The target is coenzyme PQQ synthesis protein D from Thioclava sp. SK-1: MIAGADIPVVPRGVRVHWDRVREGWVLLGPERAITLDPIAHAIMTEIDGARSFDQIVAALAEKYQAPAAEIAKDSAGFLTALLNRRFLETAR

The starting binder is a nanobody: QVQLQESGGGLVQAGGSLRLSCAASGNTSGLGVMGWYRQAPGKEREFVAAIFRAGAAVYADSVKGRFTISRDNAKNTVYLQMNSLKPEDTAVYYCASMFVQYWGQGTQVTVSS

This is the structural model for those sequences.
């Protein structure tokens, strides 16, 4: 479970990539790719290996003009799934 | 396993309205962001709209102001209200779970001029 103070990091071998054939963003890993909708892409764009999850949520809440608590809940679900699938790590 | 079932498609005149539904069943506890995609003949599937569990919504530029996505979390159902329909909105519309990549079977929307 990702926590507010965690610093998410995109691990080596994983990258955000524009797929010209599908005309969409994907998160590429060593064995497979995950299609990114525009919300998932916006979340991945905020991940820089330096900001905490709380800071990322604040940026997204401003971008979408939505309550930070709601953004945090749904974003936490998404990022926790990526952690479990090893498409994401935390630096601490 | 999650099953997504779309409904509400059909034939409609340009300028008309249609409301699509997507009912989720099975092990739905992990579903967060849900959305709609569409695919016109001969084209790649394109994003239409998505909605966070808490209700924040995102739209493709081509549908902003005409389409409204909503959800009822108690019923595990997502809706797409489509107003001011144009012939270029003709496509198969798919409901999707964004993060776990479940897809529905699709529902045909045909907008006649």
């Amino acid at each position: 479970m990702i926590a507010g103070a965690d610093i998410p990091v995109v691990p080596r071998g994983v990258r955000v990539h524009w797929d010209r054939v599908r005309e969409g963003w994907v998160l590429l890993g060593p064995e497979r790719a995950i299609t990114l909708d525009p919300i998932a892409h916006a979340i991945m764009t905020e991940i820089d290996g330096a900001r905490s999850f709380d800071q990322i949520v604040a940026a997204l809440a401003e971008k979408y003009q939505a309550p930070a608590a709601e953004i945090a809940k749904d974003s936490a679900g998404f990022l926790t799934a990526l952690l479990n699938r090893r498409f994401l790590e935390t630096a601490r | 396993q999650v099953q997504l079932q779309e409904s509400g498609g059909g034939l409609v005149q340009a300028g008309g309205s249609l409301r699509l539904s997507c009912a989720a069943s099975g092990n739905t506890s992990g579903l967060g962001v849900m959305g709609w995609y569409r695919q016109a003949p001969g084209k790649e599937r394109e994003f239409v709209a998505a909605i966070f569990r808490a209700g924040a919504a995102v739209y493709a530029d081509s549908v902003k102001g005409r389409f409204t996505i909503s959800r009822d979390n108690a019923k595990n159902t997502v809706y797409l209200q489509m107003n001011s329909l144009k012939p270029e909105d003709t496509a198969v519309y798919y409901c999707a779970s964004m993060f776990v990549q479940y897809w529905g079977q699709g529902t045909q929307v045909t907008v006649s001029s």

The site is a largely helical surface with both hydrophobic and acidic residues. From CDR2, the binder's Phe52 rests on target Ile39 and Ile71, and Val58 on target Ile39 and Tyr64. From CDR3, Met98 meets target Asp37, Phe99 lies against target Ala40 and Phe78, and Gln101 hydrogen-bonds to the backbone of target Thr35. Framework Phe47 covers target Pro38.

Numbering is sequential along each chain, rather than by an antibody scheme. All structures and binding effects are model predictions, and experiments might show otherwise. Each design mutates the parent sequence, the best binder so far.

The first design, Ala54Val, enlarges a CDR2 residue that grazes target Glu70. Predicted binding is reduced. The model finds no reliable placement for the binder, perhaps because a branched side chain crowds this edge of the site.

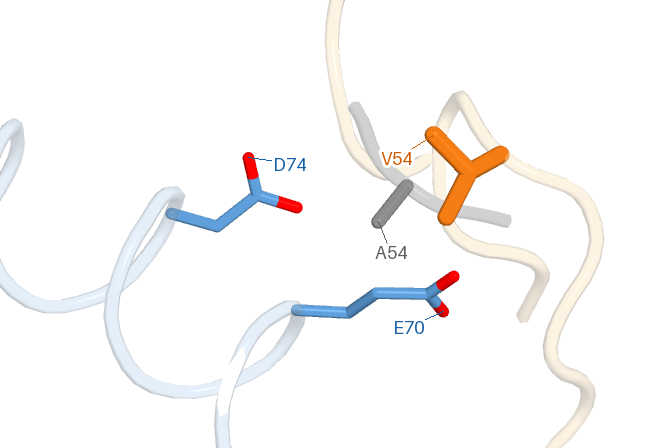
Ala54Val near target Glu70 and Asp74, with the old side chain gray, the new one orange and target residues blue. Here and below, any dashes link polar atoms that lie close in one sampled model; some don't hold up in repeat predictions, and the text doesn't count them.

Arg53Lys changes a residue with no persistent target contact, while Phe99Asn replaces the ring lying on target Ala40 and Phe78. The pair scores below the parent. Its docking is uncertain; a small amide is probably a poor cover for that hydrophobic patch, although the two effects cannot be separated.

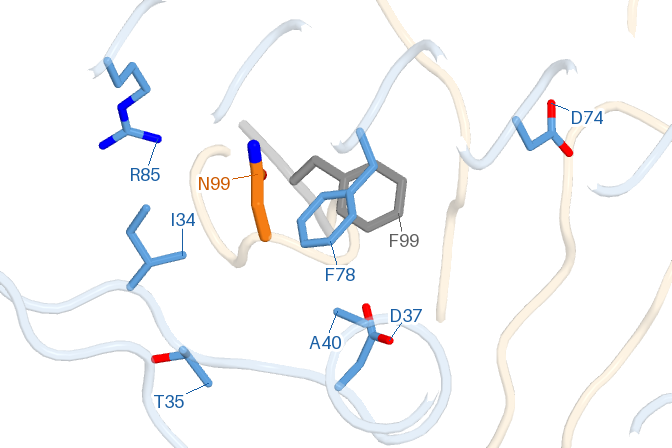
Phe99Asn overlaid on the parent pose, near target Ala40 and Phe78.

Val58Tyr puts an aromatic ring where valine meets target Ile39 and Tyr64. The calculation disfavors it. No clear binding mode emerges, which suggests limited room for a large side chain here.

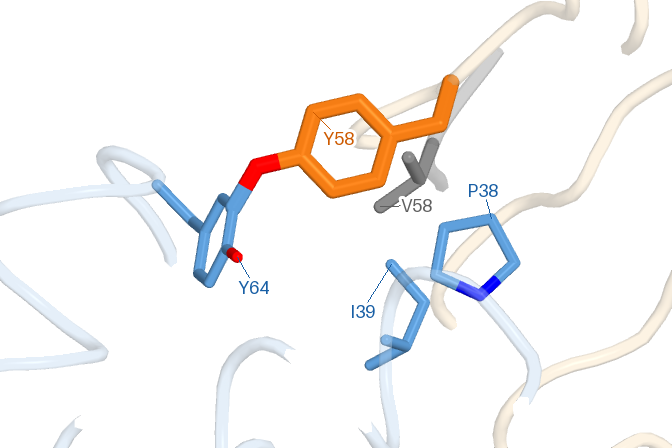
Val58Tyr with target Pro38, Ile39 and Tyr64.

The next design combines Phe52Lys, at the contact with target Ile39 and Ile71, and Ala56Val, which just reaches target Ala66. Predicted binding is reduced, and the binder's position becomes uncertain. Placing a charge against the isoleucines is a likely cost, though the valine may contribute.

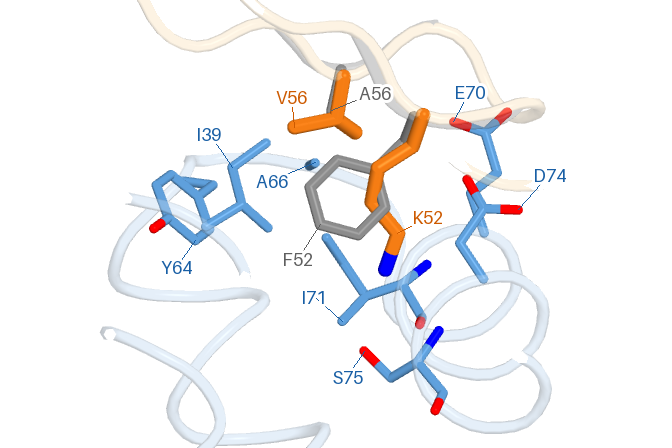
Phe52Lys and Ala56Val overlaid on the parent pose, near target Ile39, Ala66 and Ile71.

In CDR1, Val33Pro replaces a residue that only brushes target Ile39. The modelled interface improves, and this design becomes the parent sequence. Proline sits against target Ile39 and Asp74, and its ring may hold the backbone in a shape that suits the site.

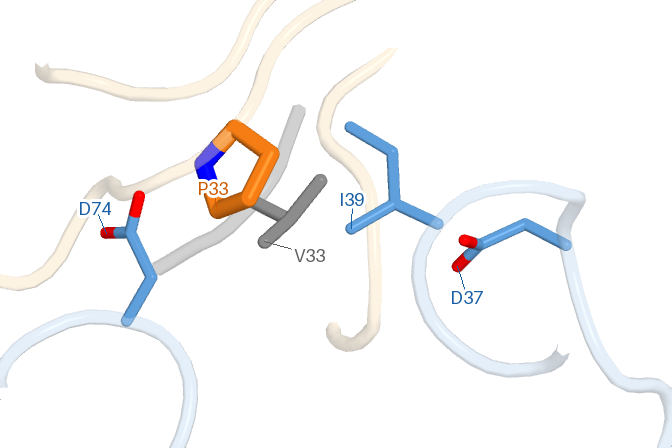
Val33Pro with target Asp37, Ile39 and Asp74.

Val58Ser and Met98Asn make two nonpolar residues polar, one now touching target Tyr64 and the other target Asp37. This design scores far below the parent. It has no dependable pose, and neither mutation can be singled out as the cause.

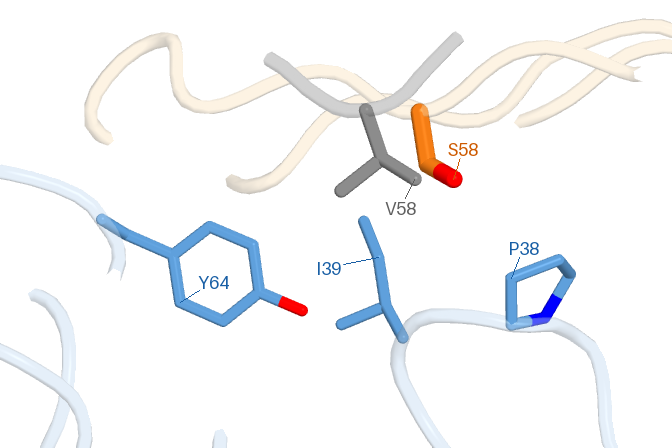
Val58Ser with target Pro38, Ile39 and Tyr64.

Phe52Tyr adds a hydroxyl to the ring now set among target Ile39, Tyr64, Ile71 and Asp74. It comes with Arg53Lys, at an arginine that in this parent forms a salt bridge and a backbone hydrogen bond with target Asp74. Predicted binding is sharply reduced, with no settled orientation. The hydroxyl may be hard to bury, or lysine may fail to reproduce the geometry of arginine's guanidinium group.

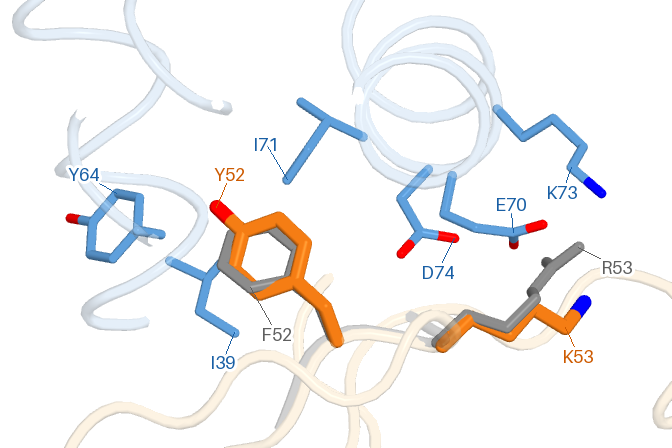
Phe52Tyr and Arg53Lys near target Ile39, Tyr64, Ile71 and Asp74.

Phe52Trp enlarges the same ring, and Val58Ser shrinks the residue touching target Tyr64. The calculation favors this pair, and both mutations are carried forward. Tryptophan keeps the phenylalanine's contacts and also reaches target Ile43, while serine makes no lasting contact. Fuller packing by the indole is a plausible explanation, though it is not tested alone.

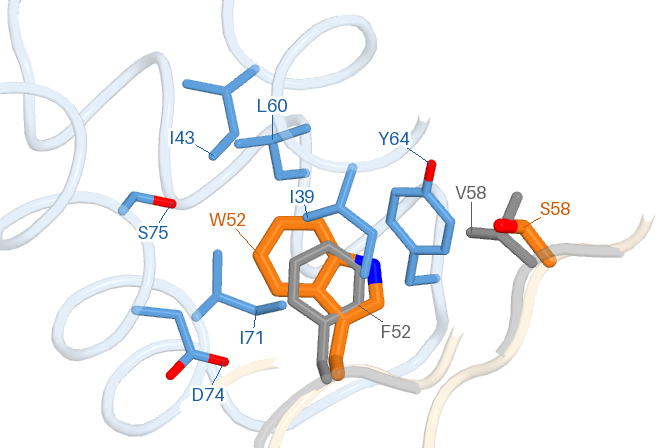
Phe52Trp and Val58Ser near target Ile39, Ile43, Tyr64 and Ile71.

Ile51Met alters a CDR2 residue at the fringe of target Ile39. The modelled interface deteriorates greatly. Methionine is just as peripheral, but the binder's Arg53 loses its salt bridge to target Asp74. Isoleucine may therefore matter as a support for the loop.

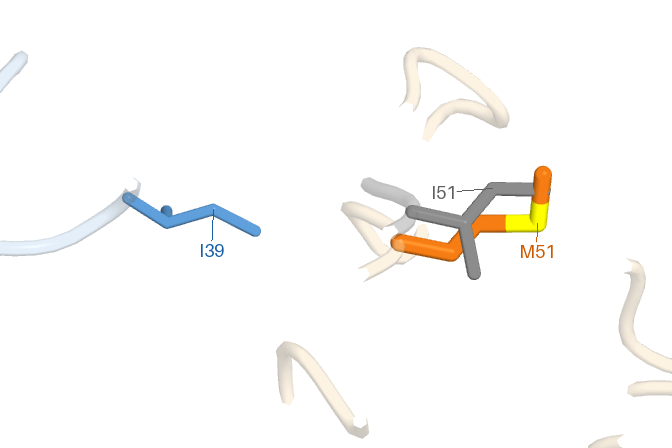
Ile51Met with target Ile39.

Trp52Met exchanges the indole in the hydrophobic cluster for a flexible chain, and Ala56Pro changes a residue resting on target Tyr64. Together they score far below the parent. Proline adds target Ala66, and binder Ala54 gains packing on target Ile71 and a backbone hydrogen bond to target Asp74. However, methionine misses target Ile43 and Tyr64, and binder Phe99 loses target Ile39, Ile43 and its backbone hydrogen bond to target Asp37. Gains at the rim apparently cannot repay losses at the center.

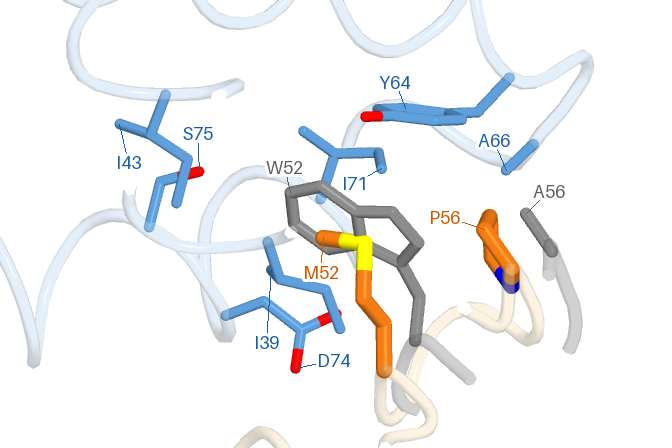
Trp52Met and Ala56Pro near target Ile43, Tyr64 and Ala66.

Ala57Glu introduces a charge at a CDR2 position with no regular target contact. It is strongly disfavored. The glutamate makes no steady contact either, so contacts do not explain the result; longer-range repulsion from the acidic site is one possibility.

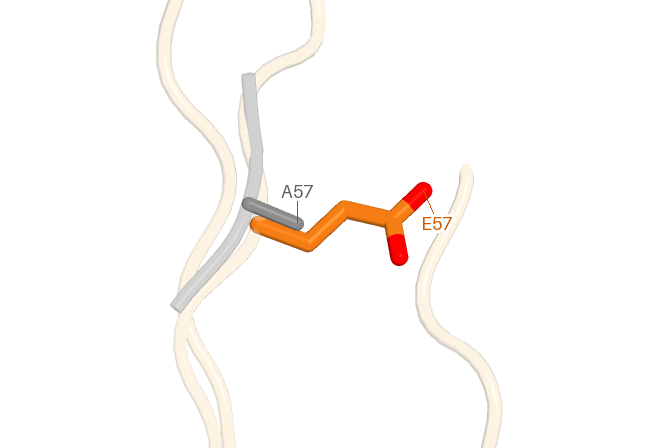
Ala57Glu, with no target residue close enough to be drawn.

Pro33Tyr places a large ring where proline meets target Ile39 and Asp74, while Ala54Gly removes the methyl group now lying against target Glu70. Predicted binding is greatly reduced, and the complex is poorly defined. Both mutations allow more backbone freedom, and the tyrosine may also be too bulky.

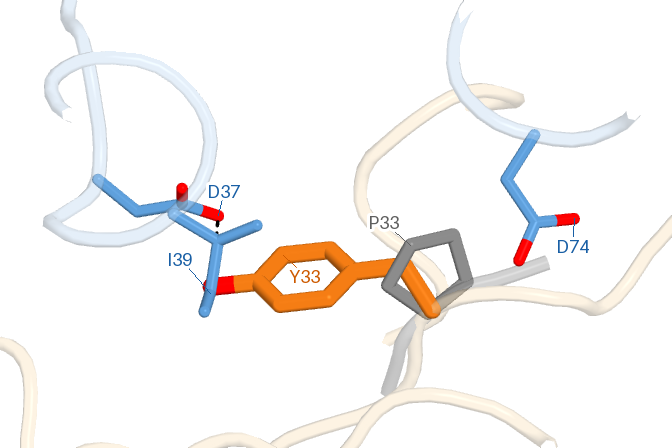
Pro33Tyr with target Asp37, Ile39 and Asp74.

Gly32Thr adds a side chain where CDR1 skims target Asp74, and Met98Phe sets a ring at the contact with target Asp37. The design falls well below the parent. The model cannot place it reliably, and crowding at either position could be responsible.

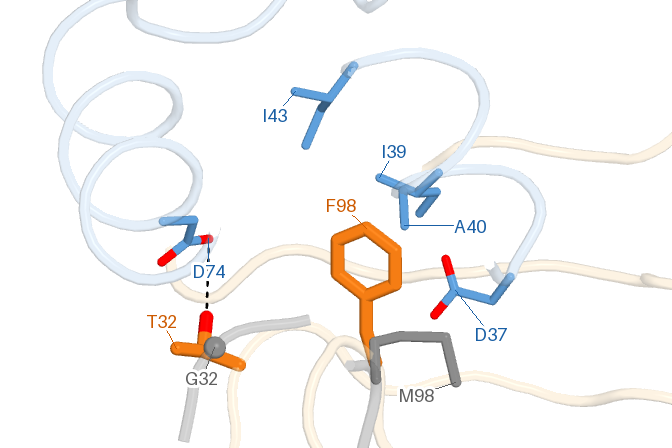
Gly32Thr and Met98Phe near target Asp37, Ile39 and Asp74.

Trp52Glu substitutes an acid for the ring contacting target Ile39, Ile43, Tyr64, Ile71 and Asp74. The calculation strongly disfavors it and yields no convincing pose. Glutamate probably both sacrifices hydrophobic packing and repels the target's aspartate.

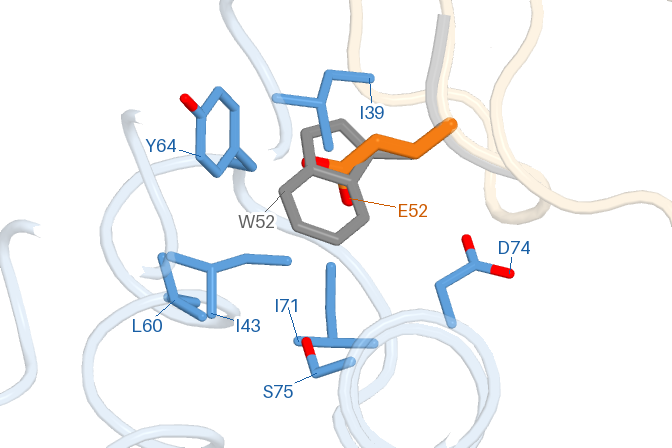
Trp52Glu overlaid on the parent pose, near target Ile39, Ile43, Ile71 and Asp74.

Ala56Val and Val100Ile each add a little bulk, the former against target Tyr64 and the latter at a CDR3 position without stable contact. The modelled interface deteriorates. Neither residue gains a partner, and binder Phe99 loses its backbone hydrogen bond to target Asp37. The cause is unclear from these contacts.

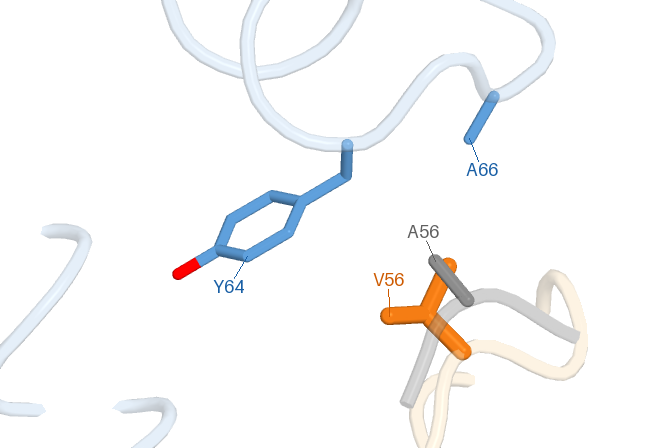
Ala56Val with target Tyr64 and Ala66.

Met98Asp and Val100Arg bring opposite charges into CDR3, replacing the methionine on target Asp37 and the valine that lacks a partner. Predicted binding is greatly improved, and both mutations enter the parent sequence. Asp98 has no steady target contact, Arg100 lies against target Thr35, and binder Arg53 gains a salt bridge to target Glu70. The binder's Phe99 again loses its hydrogen bond to target Asp37, so that bond appears dispensable. The charged pair may reposition the loops, but neither mutation can be credited separately.

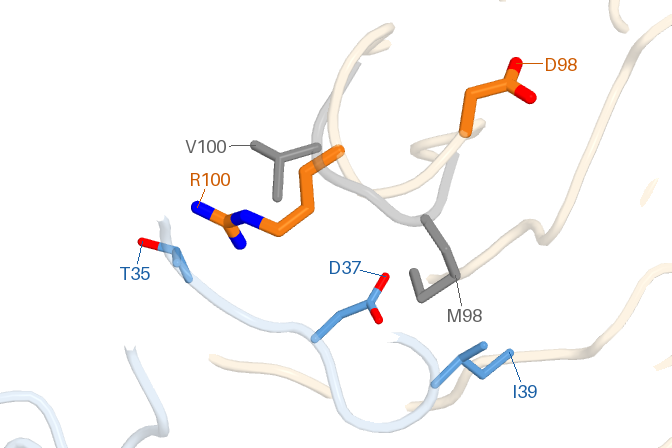
Met98Asp and Val100Arg with target Thr35, Asp37 and Ile39.

Pro33Val restores the original residue at the contact with target Ile39 and Asp74, while Ala54Pro constrains the backbone beside target Glu70. The combination scores far below the parent and lacks a well-defined pose. Losing Pro33 probably undoes its earlier benefit, and proline at 54 may distort the loop carrying Arg53.

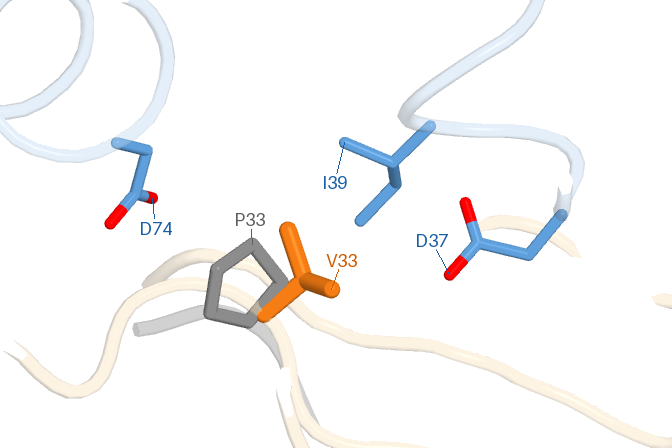
Pro33Val overlaid on the parent pose, near target Asp37, Ile39 and Asp74.

The best design overall carries Val33Pro, Phe52Trp, Val58Ser, Met98Asp and Val100Arg. It scores far above the starting binder and has a confidently predicted interface.

Its sequence is: QVQLQESGGGLVQAGGSLRLSCAASGNTSGLGPMGWYRQAPGKEREFVAAIWRAGAASYADSVKGRFTISRDNAKNTVYLQMNSLKPEDTAVYYCASDFRQYWGQGTQVTVSS

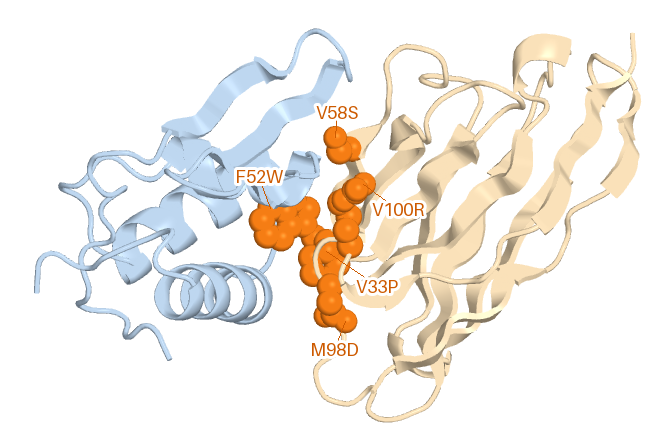
The final complex, with the target pale blue, the binder pale orange and side chains that differ from the start as orange spheres.

For this target, the predictions favor an aromatic center with positive charges around it. The binder's Trp52 covers target Ile39, Ile43, Tyr64 and Ile71, and Phe99 covers target Ile39, Ala40, Ile43 and Phe78. Pro33 adds compact packing on target Ile39 and Asp74, while Ala50 and Phe47 meet target Ile39 and Pro38, respectively. At the rim, binder Arg53 pairs with target Glu70 and Asp74, and Arg100, favored together with Asp98, reaches target Thr35. Framework Glu44 supplies a salt bridge of the reverse polarity, to target Arg22.

The calculations also favor keeping the binder's Ile51 and its alanines at 54, 56 and 57, although the evidence at 56 comes only from paired mutations. They argue against a charged or nonaromatic residue at binder position 52, a large ring at 58 and an acid at 57. Even mild substitutions around the CDR2 aromatic and its neighboring arginine can carry a large predicted cost.